Side-chain changes in a minibinder against macrophage migration inhibitory factor

The target was macrophage migration inhibitory factor from Acanthomorphata, the spiny-rayed fishes, and the binder was an 84-residue miniprotein.

Target sequence: MPMFTVNTNVAKDAVPAAFLSEATSELAKALRKPAQYVAVQVNPDRMMVFGGKDDPCALCHLGSIGSISGSQEKYTKLLSGLLEKHLGISPDRVYISFEDMAAANVGWNNSTFG

Starting design: SEEDEKPLSEKQFEEEVERNIDSNKDLEPFFLREISKAAKSGTEEGKKMYKMLTKDYEELLRLFFEELPNLKERLEKGKKAGLN

Here is the predicted structure of the unmutated complex.
Amino acid sequence: MPMFTVNTNVAKDAVPAAFLSEATSELAKALRKPAQYVAVQVNPDRMMVFGGKDDPCALCHLGSIGSISGSQEKYTKLLSGLLEKHLGISPDRVYISFEDMAAANVGWNNSTFG
Amino acid sequence: SEEDEKPLSEKQFEEEVERNIDSNKDLEPFFLREISKAAKSGTEEGKKMYKMLTKDYEELLRLFFEELPNLKERLEKGKKAGLN
Repeated sequence: MPMFTVNTNVAKDAVPAAFLSEATSELAKALRKPAQYVAVQVNPDRMMVFGGKDDPCALCHLGSIGSISGSQEKYTKLLSGLLEKHLGISPDRVYISFEDMAAANVGWNNSTFG
Repeated sequence: SEEDEKPLSEKQFEEEVERNIDSNKDLEPFFLREISKAAKSGTEEGKKMYKMLTKDYEELLRLFFEELPNLKERLEKGKKAGLN
């Protein structure tokens, strides 16, 4: 049930083919959720600035049914590390918002997890 | 990761155990309900769903139980470091 979205000015052809699969497996391990319930989205080629500069940057969101509270710093380090490794984005040019979602507010398979 | 190996005080250990339990408890009712529905369906679609959901629930439990030894090891490191 983890949902990870990345918006970045990094070009599409500079996003490694392995980024989505590695982000999926690392998030499944870190949040302790089955990988088949993790969704990862990258939106490349975005018109973005960070601190008024157009150097590589990202605006990210991580939502999950639990596993957020008390762990946001850990996930910031993990996800910033993945963005630097795969996209060449410096950790000081990334914002990650976190959302702890109620199971009833997450729909899947014509129902909710609630 | 280095965060997952850091020594824990006794209080931090209890908080980590509680977080691990809370993460799992919100999803167990969903899996048990949907596995039950799939088992009752009697269709080929229901049989496929049953196999998928039972495998997924087993994975959720495996991830929960695999974390417990890690937390215990970090507690022992905290005791040796005098965190309590």

All structures and binding effects described here were computed, and none was measured.

The starting design lay across a site formed mostly by target loops. From the binder's first helix, Leu27 rested against target Met1, Lys33, Ile65 and Phe113, Phe30 against Trp108 and Phe113, and Phe31 against Met1 and Tyr37. The second helix ran from target Trp108 past Gln36, Tyr37 and Pro34 to Arg32. Near the binder's N-terminus, Glu3 and Asp4 formed salt bridges with target Lys77 and Lys74, respectively. This design served as the initial running best.

1. For binding to the target, Phe13→Tyr/Asp22→Asn/Met52→Lys/Leu61→Lys was predicted to be beneficial. Only position 52, in the second helix, touched the target steadily, and lysine lay against target Trp108 as methionine had. Lysine can offer an indole ring both an aliphatic stem and a positive charge, but no single change could be credited. All four were carried forward.

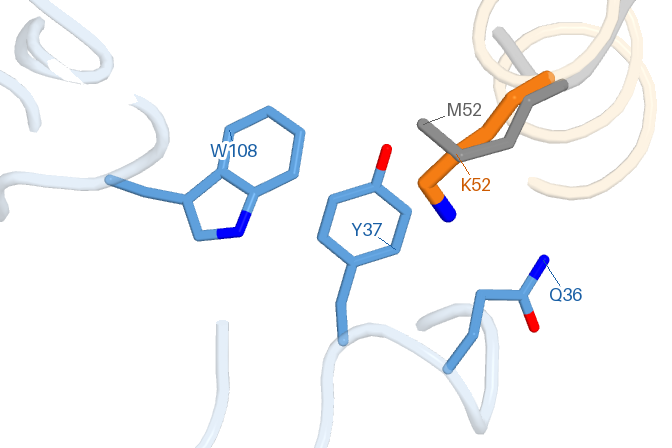
Met52→Lys beside target Gln36, Tyr37 and Trp108, with the old side chain gray, the new one orange and target residues blue. In every panel, a dashed line is a polar contact in that particular model; the discussion ignores those that don't recur across predictions.

2. What the Glu18→Lys mutant did to modelled binding, relative to the running best, was reduce it. Neither side chain at this first-helix position held a contact, although nearby hydrogen bonds shifted, with binder Asn20 and Asn24 releasing target Arg32 and Lys33. Added positive charge may have suited this basic region poorly.

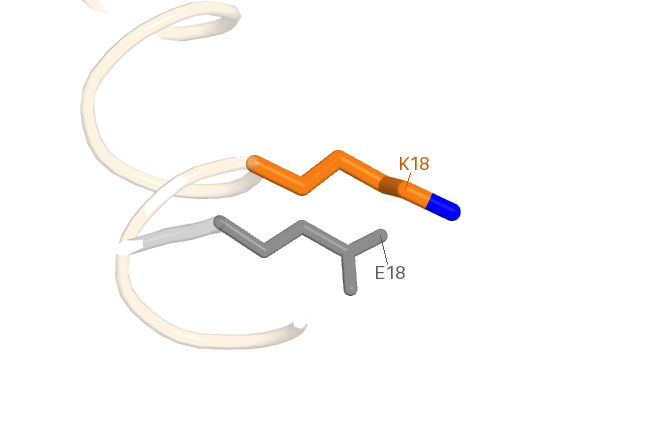
Glu18→Lys, with no target residue close enough to be drawn.

3. In comparison to the running best, the binder carrying Met49→Arg showed essentially no change in predicted affinity. The second-helix methionine had only grazed target Asn109, and arginine found no stable partner. Binder Leu27 and Lys52 lost touch with target Phe113 and Trp108, respectively, at no evident net cost. Met49 was retained.

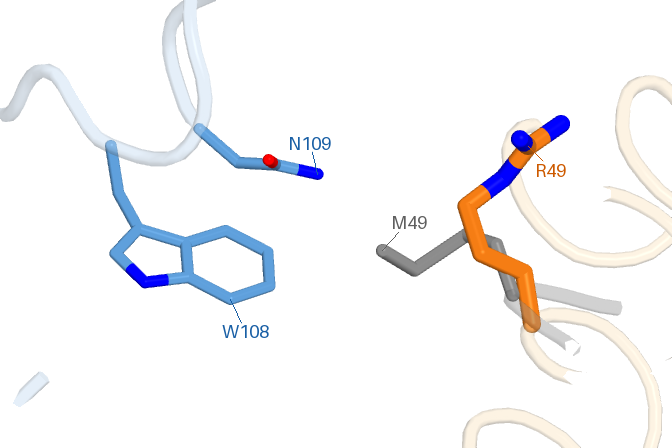
Met49→Arg near target Trp108 and Asn109.

4. In silico, Glu28→Phe raised affinity for the target. Neither residue made a lasting contact from this first-helix position, so the effect was presumably indirect. Binder Asp4 gained a salt bridge to target Lys74, and Asn24 engaged the Arg32 backbone and Lys33, while Asn20 released Arg32. This mutant became the running best.

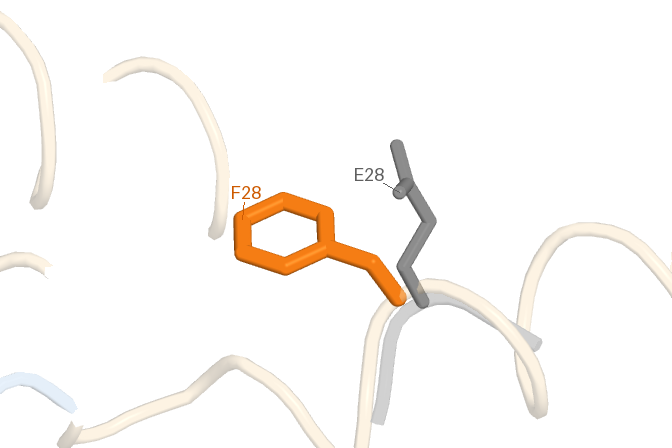
Glu28→Phe, with no target residue within drawing range.

5. Predicted binding after Glu59→Arg was worse than that of the running best. The second-helix glutamate had lain against target Pro34 and hydrogen-bonded to Gln36. Arginine kept only the proline contact, and binder Asp56 also lost its bond to Gln36. A positive charge was plausibly unwelcome beside the loop bearing target Arg32 and Lys33.

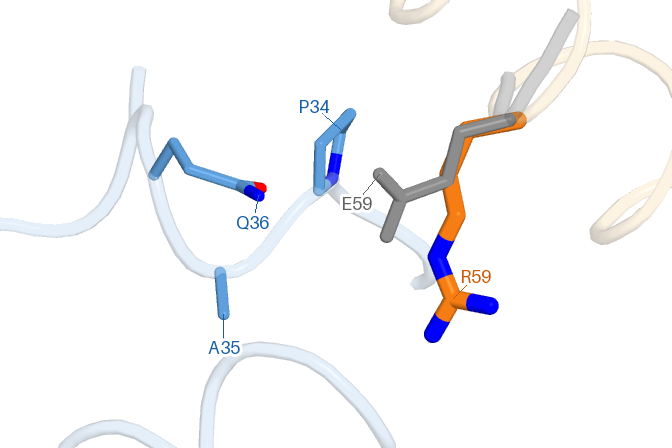
Glu59→Arg beside target Pro34, Ala35 and Gln36.

6. Modelling suggested that, upon Phe30→Tyr/Leu53→Glu/Glu59→Phe/Glu67→Tyr, the binder lost much of its affinity. No reliable placement on the target emerged. The changes added a hydroxyl to the ring facing target Trp108, Thr112 and Phe113, put a charge near Tyr37 and Trp108, and removed the glutamates bonded to Gln36 and Arg32. Their separate costs were unresolved.

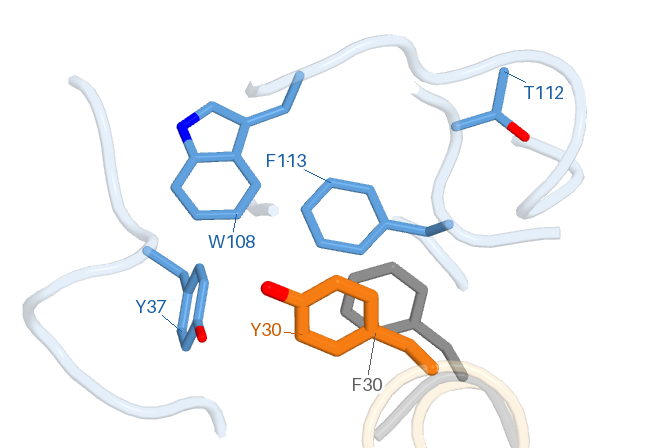
Phe30→Tyr among target Tyr37, Trp108, Thr112 and Phe113.

7. For computed binding, Arg19→Tyr was harmful. The first-helix arginine had touched target Gly70 and bonded to its backbone. Tyrosine instead lay against Arg32 and Ser67 and hydrogen-bonded to Tyr75 and the Ala30 backbone. Meanwhile, binder Glu3 and Asp4 lost their salt bridges to target Lys77 and Lys74, which may have outweighed the new contacts.

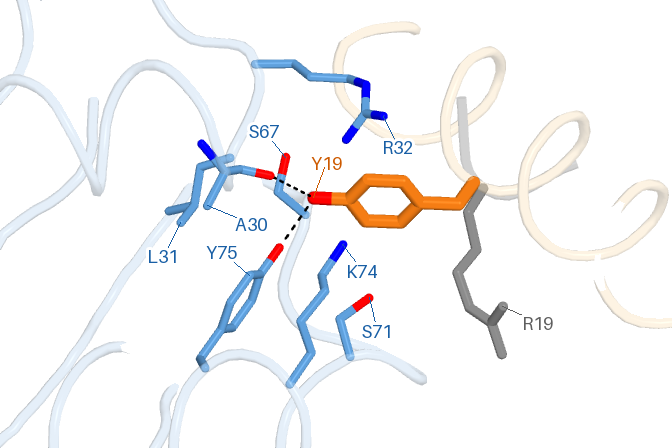
Arg19→Tyr among target Ala30, Leu31, Arg32, Ser67, Ser71, Lys74 and Tyr75.

8. The Asn20→Leu mutant did essentially nothing to predicted binding. Asparagine had by then only brushed target Arg32 from the first helix, and leucine made no steady contact. Binder Ser23 gained a hydrogen bond to target Lys33 as Asn24 lost one, suggesting interchangeable polar contacts along this edge. The change was not kept.

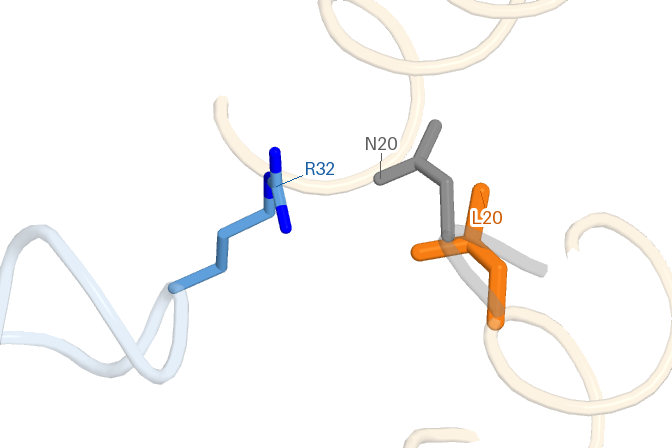
Asn20→Leu near target Arg32.

9. Compared with the running best, the binder carrying Asp56→Ser showed a loss of computed affinity. Serine preserved this second-helix position's hydrogen bonds to target Gln36 and Tyr37, but no longer packed against Gln36, and binder Asn24 withdrew from target Arg32 and Lys33. The larger, charged carboxylate probably made a better partner for the amide and phenol than a short hydroxyl.

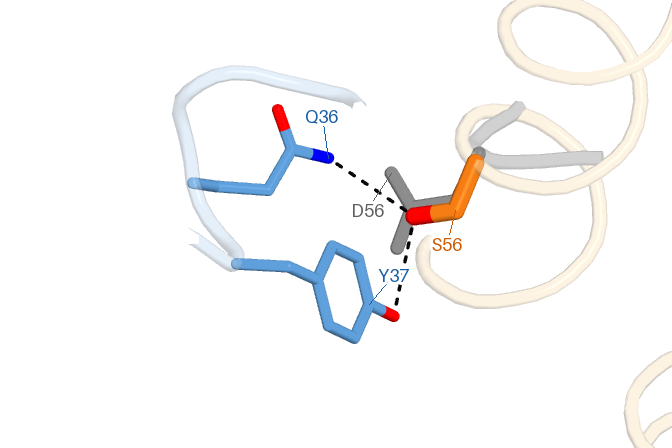
Asp56→Ser beside target Gln36 and Tyr37.

10. In silico, Lys52→Trp lowered affinity sharply. Tryptophan failed to take over lysine's contact with target Trp108, and binder Glu59 lost its hydrogen bond to target Gln36. Since mutant 3 had shed the Trp108 contact harmlessly, the likelier problem was a rigid, bulky ring where flexible methionine and lysine had both fitted.

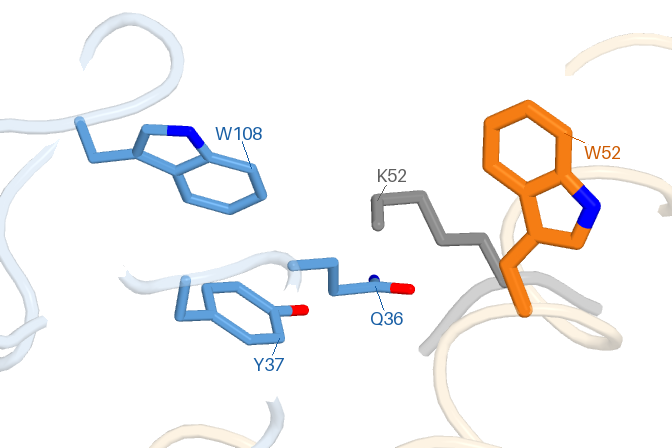
Lys52→Trp near target Gln36, Tyr37 and Trp108.

11. Modelled binding after Glu3→Asp was on par with that of the running best. From the N-terminal loop, the shorter acid still touched target Lys74 and formed the salt bridge to Lys77. The loop apparently absorbed the difference in reach. Glu3 stayed in place.

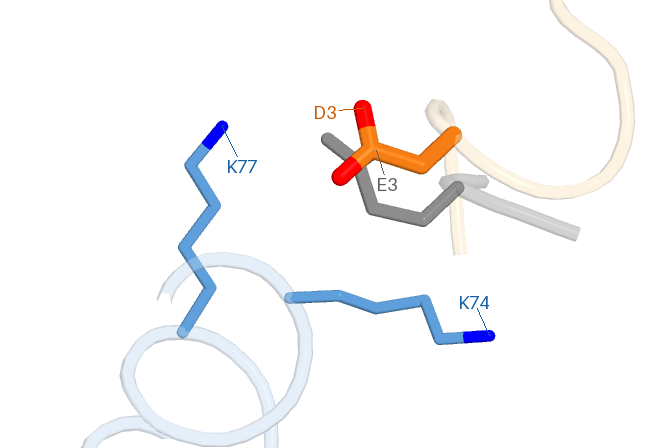
Glu3→Asp beside target Lys74 and Lys77.

12. Modelling suggested that, upon Asp26→Asn, the binder retained its affinity. The first-helix aspartate had skimmed target Ile65, Ala103 and Phe113, whereas asparagine settled against Ala103. With no salt bridge at stake, the charge seemed dispensable, but removing it offered no advantage and the change was dropped.

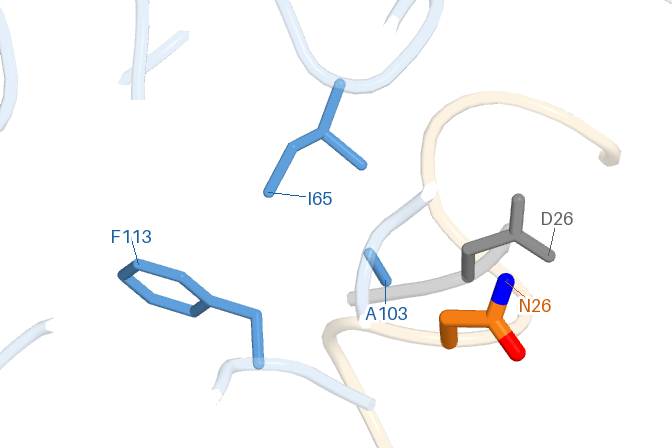
Asp26→Asn near target Ile65, Ala103 and Phe113.

13. For binding to the target, Pro69→Glu was predicted to be beneficial, and it entered the running best. Neither residue contacted the target steadily. Binder Ser23 gained hydrogen bonds to target Lys33 and Ser67, while Asn24 lost its bonds to Arg32 and Lys33. Similar exchanges had accompanied neutral changes, so a better-formed second helix without proline, or the added negative charge, seemed a more plausible explanation.

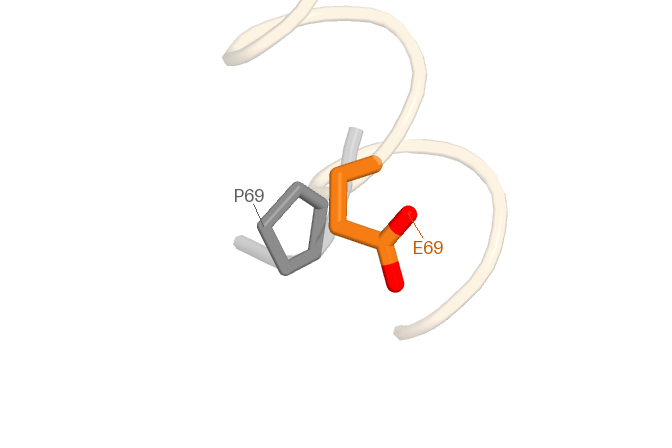
Pro69→Glu, with no target residue near enough to be shown.

14. What the Leu27→Glu mutant did to predicted binding was reduce it greatly. Glutamate stayed against target Met1 and Lys33, even forming a salt bridge with the latter, but gave up leucine's contacts with Ile65 and Phe113. The ion pair evidently could not repay the lost nonpolar packing and the likely cost of stripping water from a carboxylate.

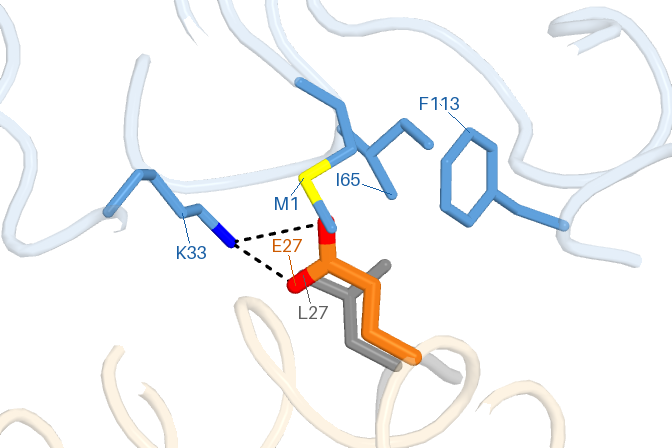
Leu27→Glu among target Met1, Lys33, Ile65 and Phe113.

15. Relative to the running best, the binder carrying Glu59→Ile showed no appreciable change in predicted affinity and was not adopted. Isoleucine still covered target Pro34, although both it and binder Asp56 lacked hydrogen bonds to target Gln36. Arginine had forfeited the same bonds, so its penalty in mutant 5 more probably arose from its charge or length.

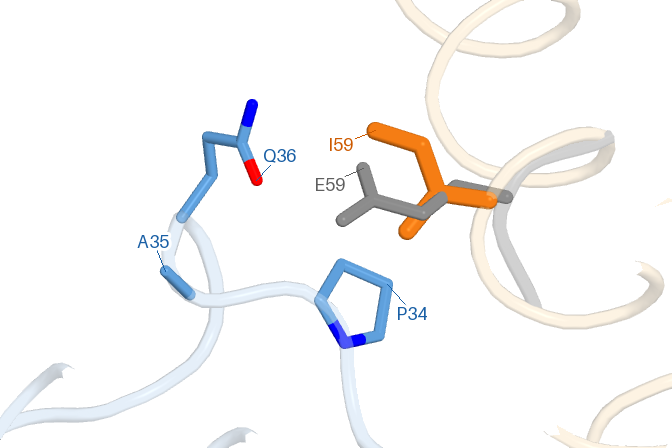
Glu59→Ile beside target Pro34, Ala35 and Gln36.

16. In silico, Arg19→Tyr/Asn24→Arg/Glu34→Gln/Glu59→Tyr lowered affinity severely, leaving the binding arrangement uncertain. The original residues had met target Gly70, lightly touched Lys33 and Ser111, and engaged Pro34 and Gln36, respectively. Tyr19 had already been unfavorable alone, and Arg24 may have been repelled by target Lys33, but the loss could not be apportioned.

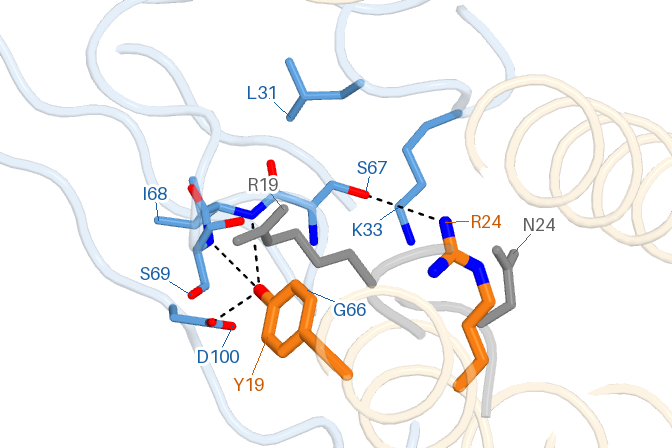
Arg19→Tyr/Asn24→Arg with target Leu31, Lys33, Gly66, Ser67, Ile68, Ser69 and Asp100.

17. Computed binding after Phe30→His was worse than that of the running best. Phenylalanine had nestled against target Trp108, Thr112 and Phe113. Histidine kept the Phe113 contact and hydrogen-bonded to the Thr112 backbone, but lost Trp108. The smaller, more polar ring appeared to be a poorer match for this aromatic patch.

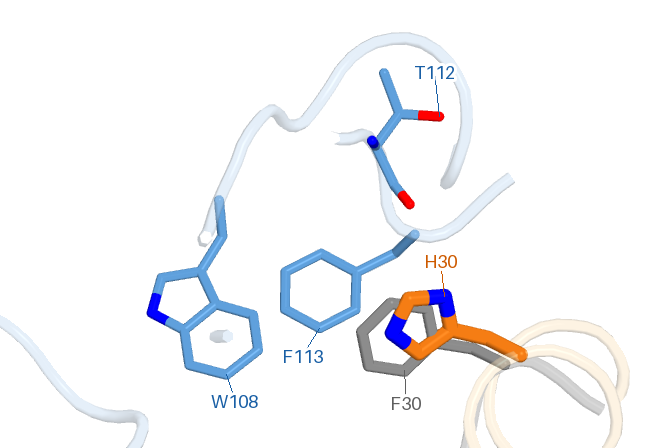
Phe30→His beside target Trp108, Thr112 and Phe113.

18. Modelling suggested that, upon Asn20→Tyr/Asp26→Trp/Met49→Gln/Asp56→Ser, the binder lost a great deal of affinity, and no dependable complex was obtained. Positions 20 and 49 had contributed little direct contact. Ser56 had been detrimental alone, and tryptophan might have crowded target Ala103, where aspartate had rested, although its effect was never isolated.

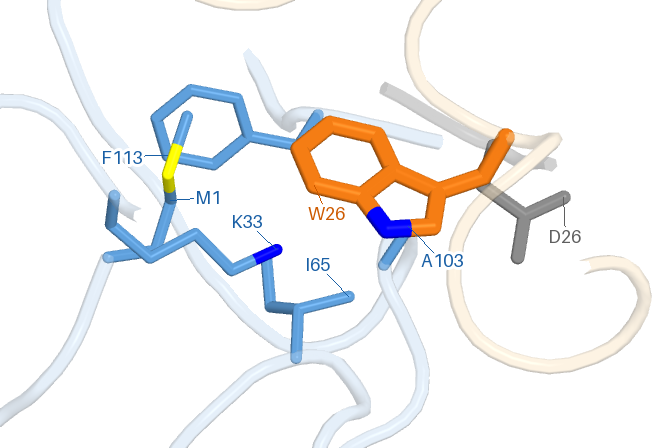
Asp26→Trp among target Met1, Lys33, Ile65, Ala103 and Phe113.

The best design overall was mutant 13, which carried Phe13→Tyr/Asp22→Asn/Glu28→Phe/Met52→Lys/Leu61→Lys/Pro69→Glu. It was predicted to bind far better than the starting design, with a confidently modelled interface.

Final design: SEEDEKPLSEKQYEEEVERNINSNKDLFPFFLREISKAAKSGTEEGKKMYKKLTKDYEELKRLFFEELENLKERLEKGKKAGLN

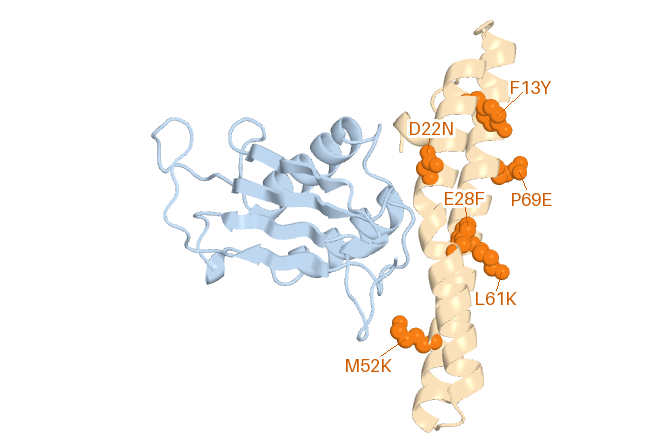
The final complex, with the target pale blue, the binder pale orange and side chains differing from the start as orange spheres.

The predictions favored a nonpolar center on the binder's first helix: leucine at 27 against target Met1, Lys33, Ile65 and Phe113, and phenylalanine at 30 against Trp108 and Phe113. On the second helix they favored aspartate at 56 for target Gln36 and Tyr37, a flexible chain such as lysine at 52 beside Trp108, and glutamate or isoleucine at 59 over Pro34. At the rim, arginine was preferred to tyrosine at 19, and either acid served at 3. Binder Phe31, Leu60 and Leu63 also lined the interface but were never varied. Further gains came from phenylalanine at 28 and glutamate at 69, both outside the contact surface.

The predictions disfavored polar replacements at binder positions 27 and 30, even those that made a new salt bridge or hydrogen bond, along with tryptophan at 52, serine at 56, and positive charge at 18 or 59.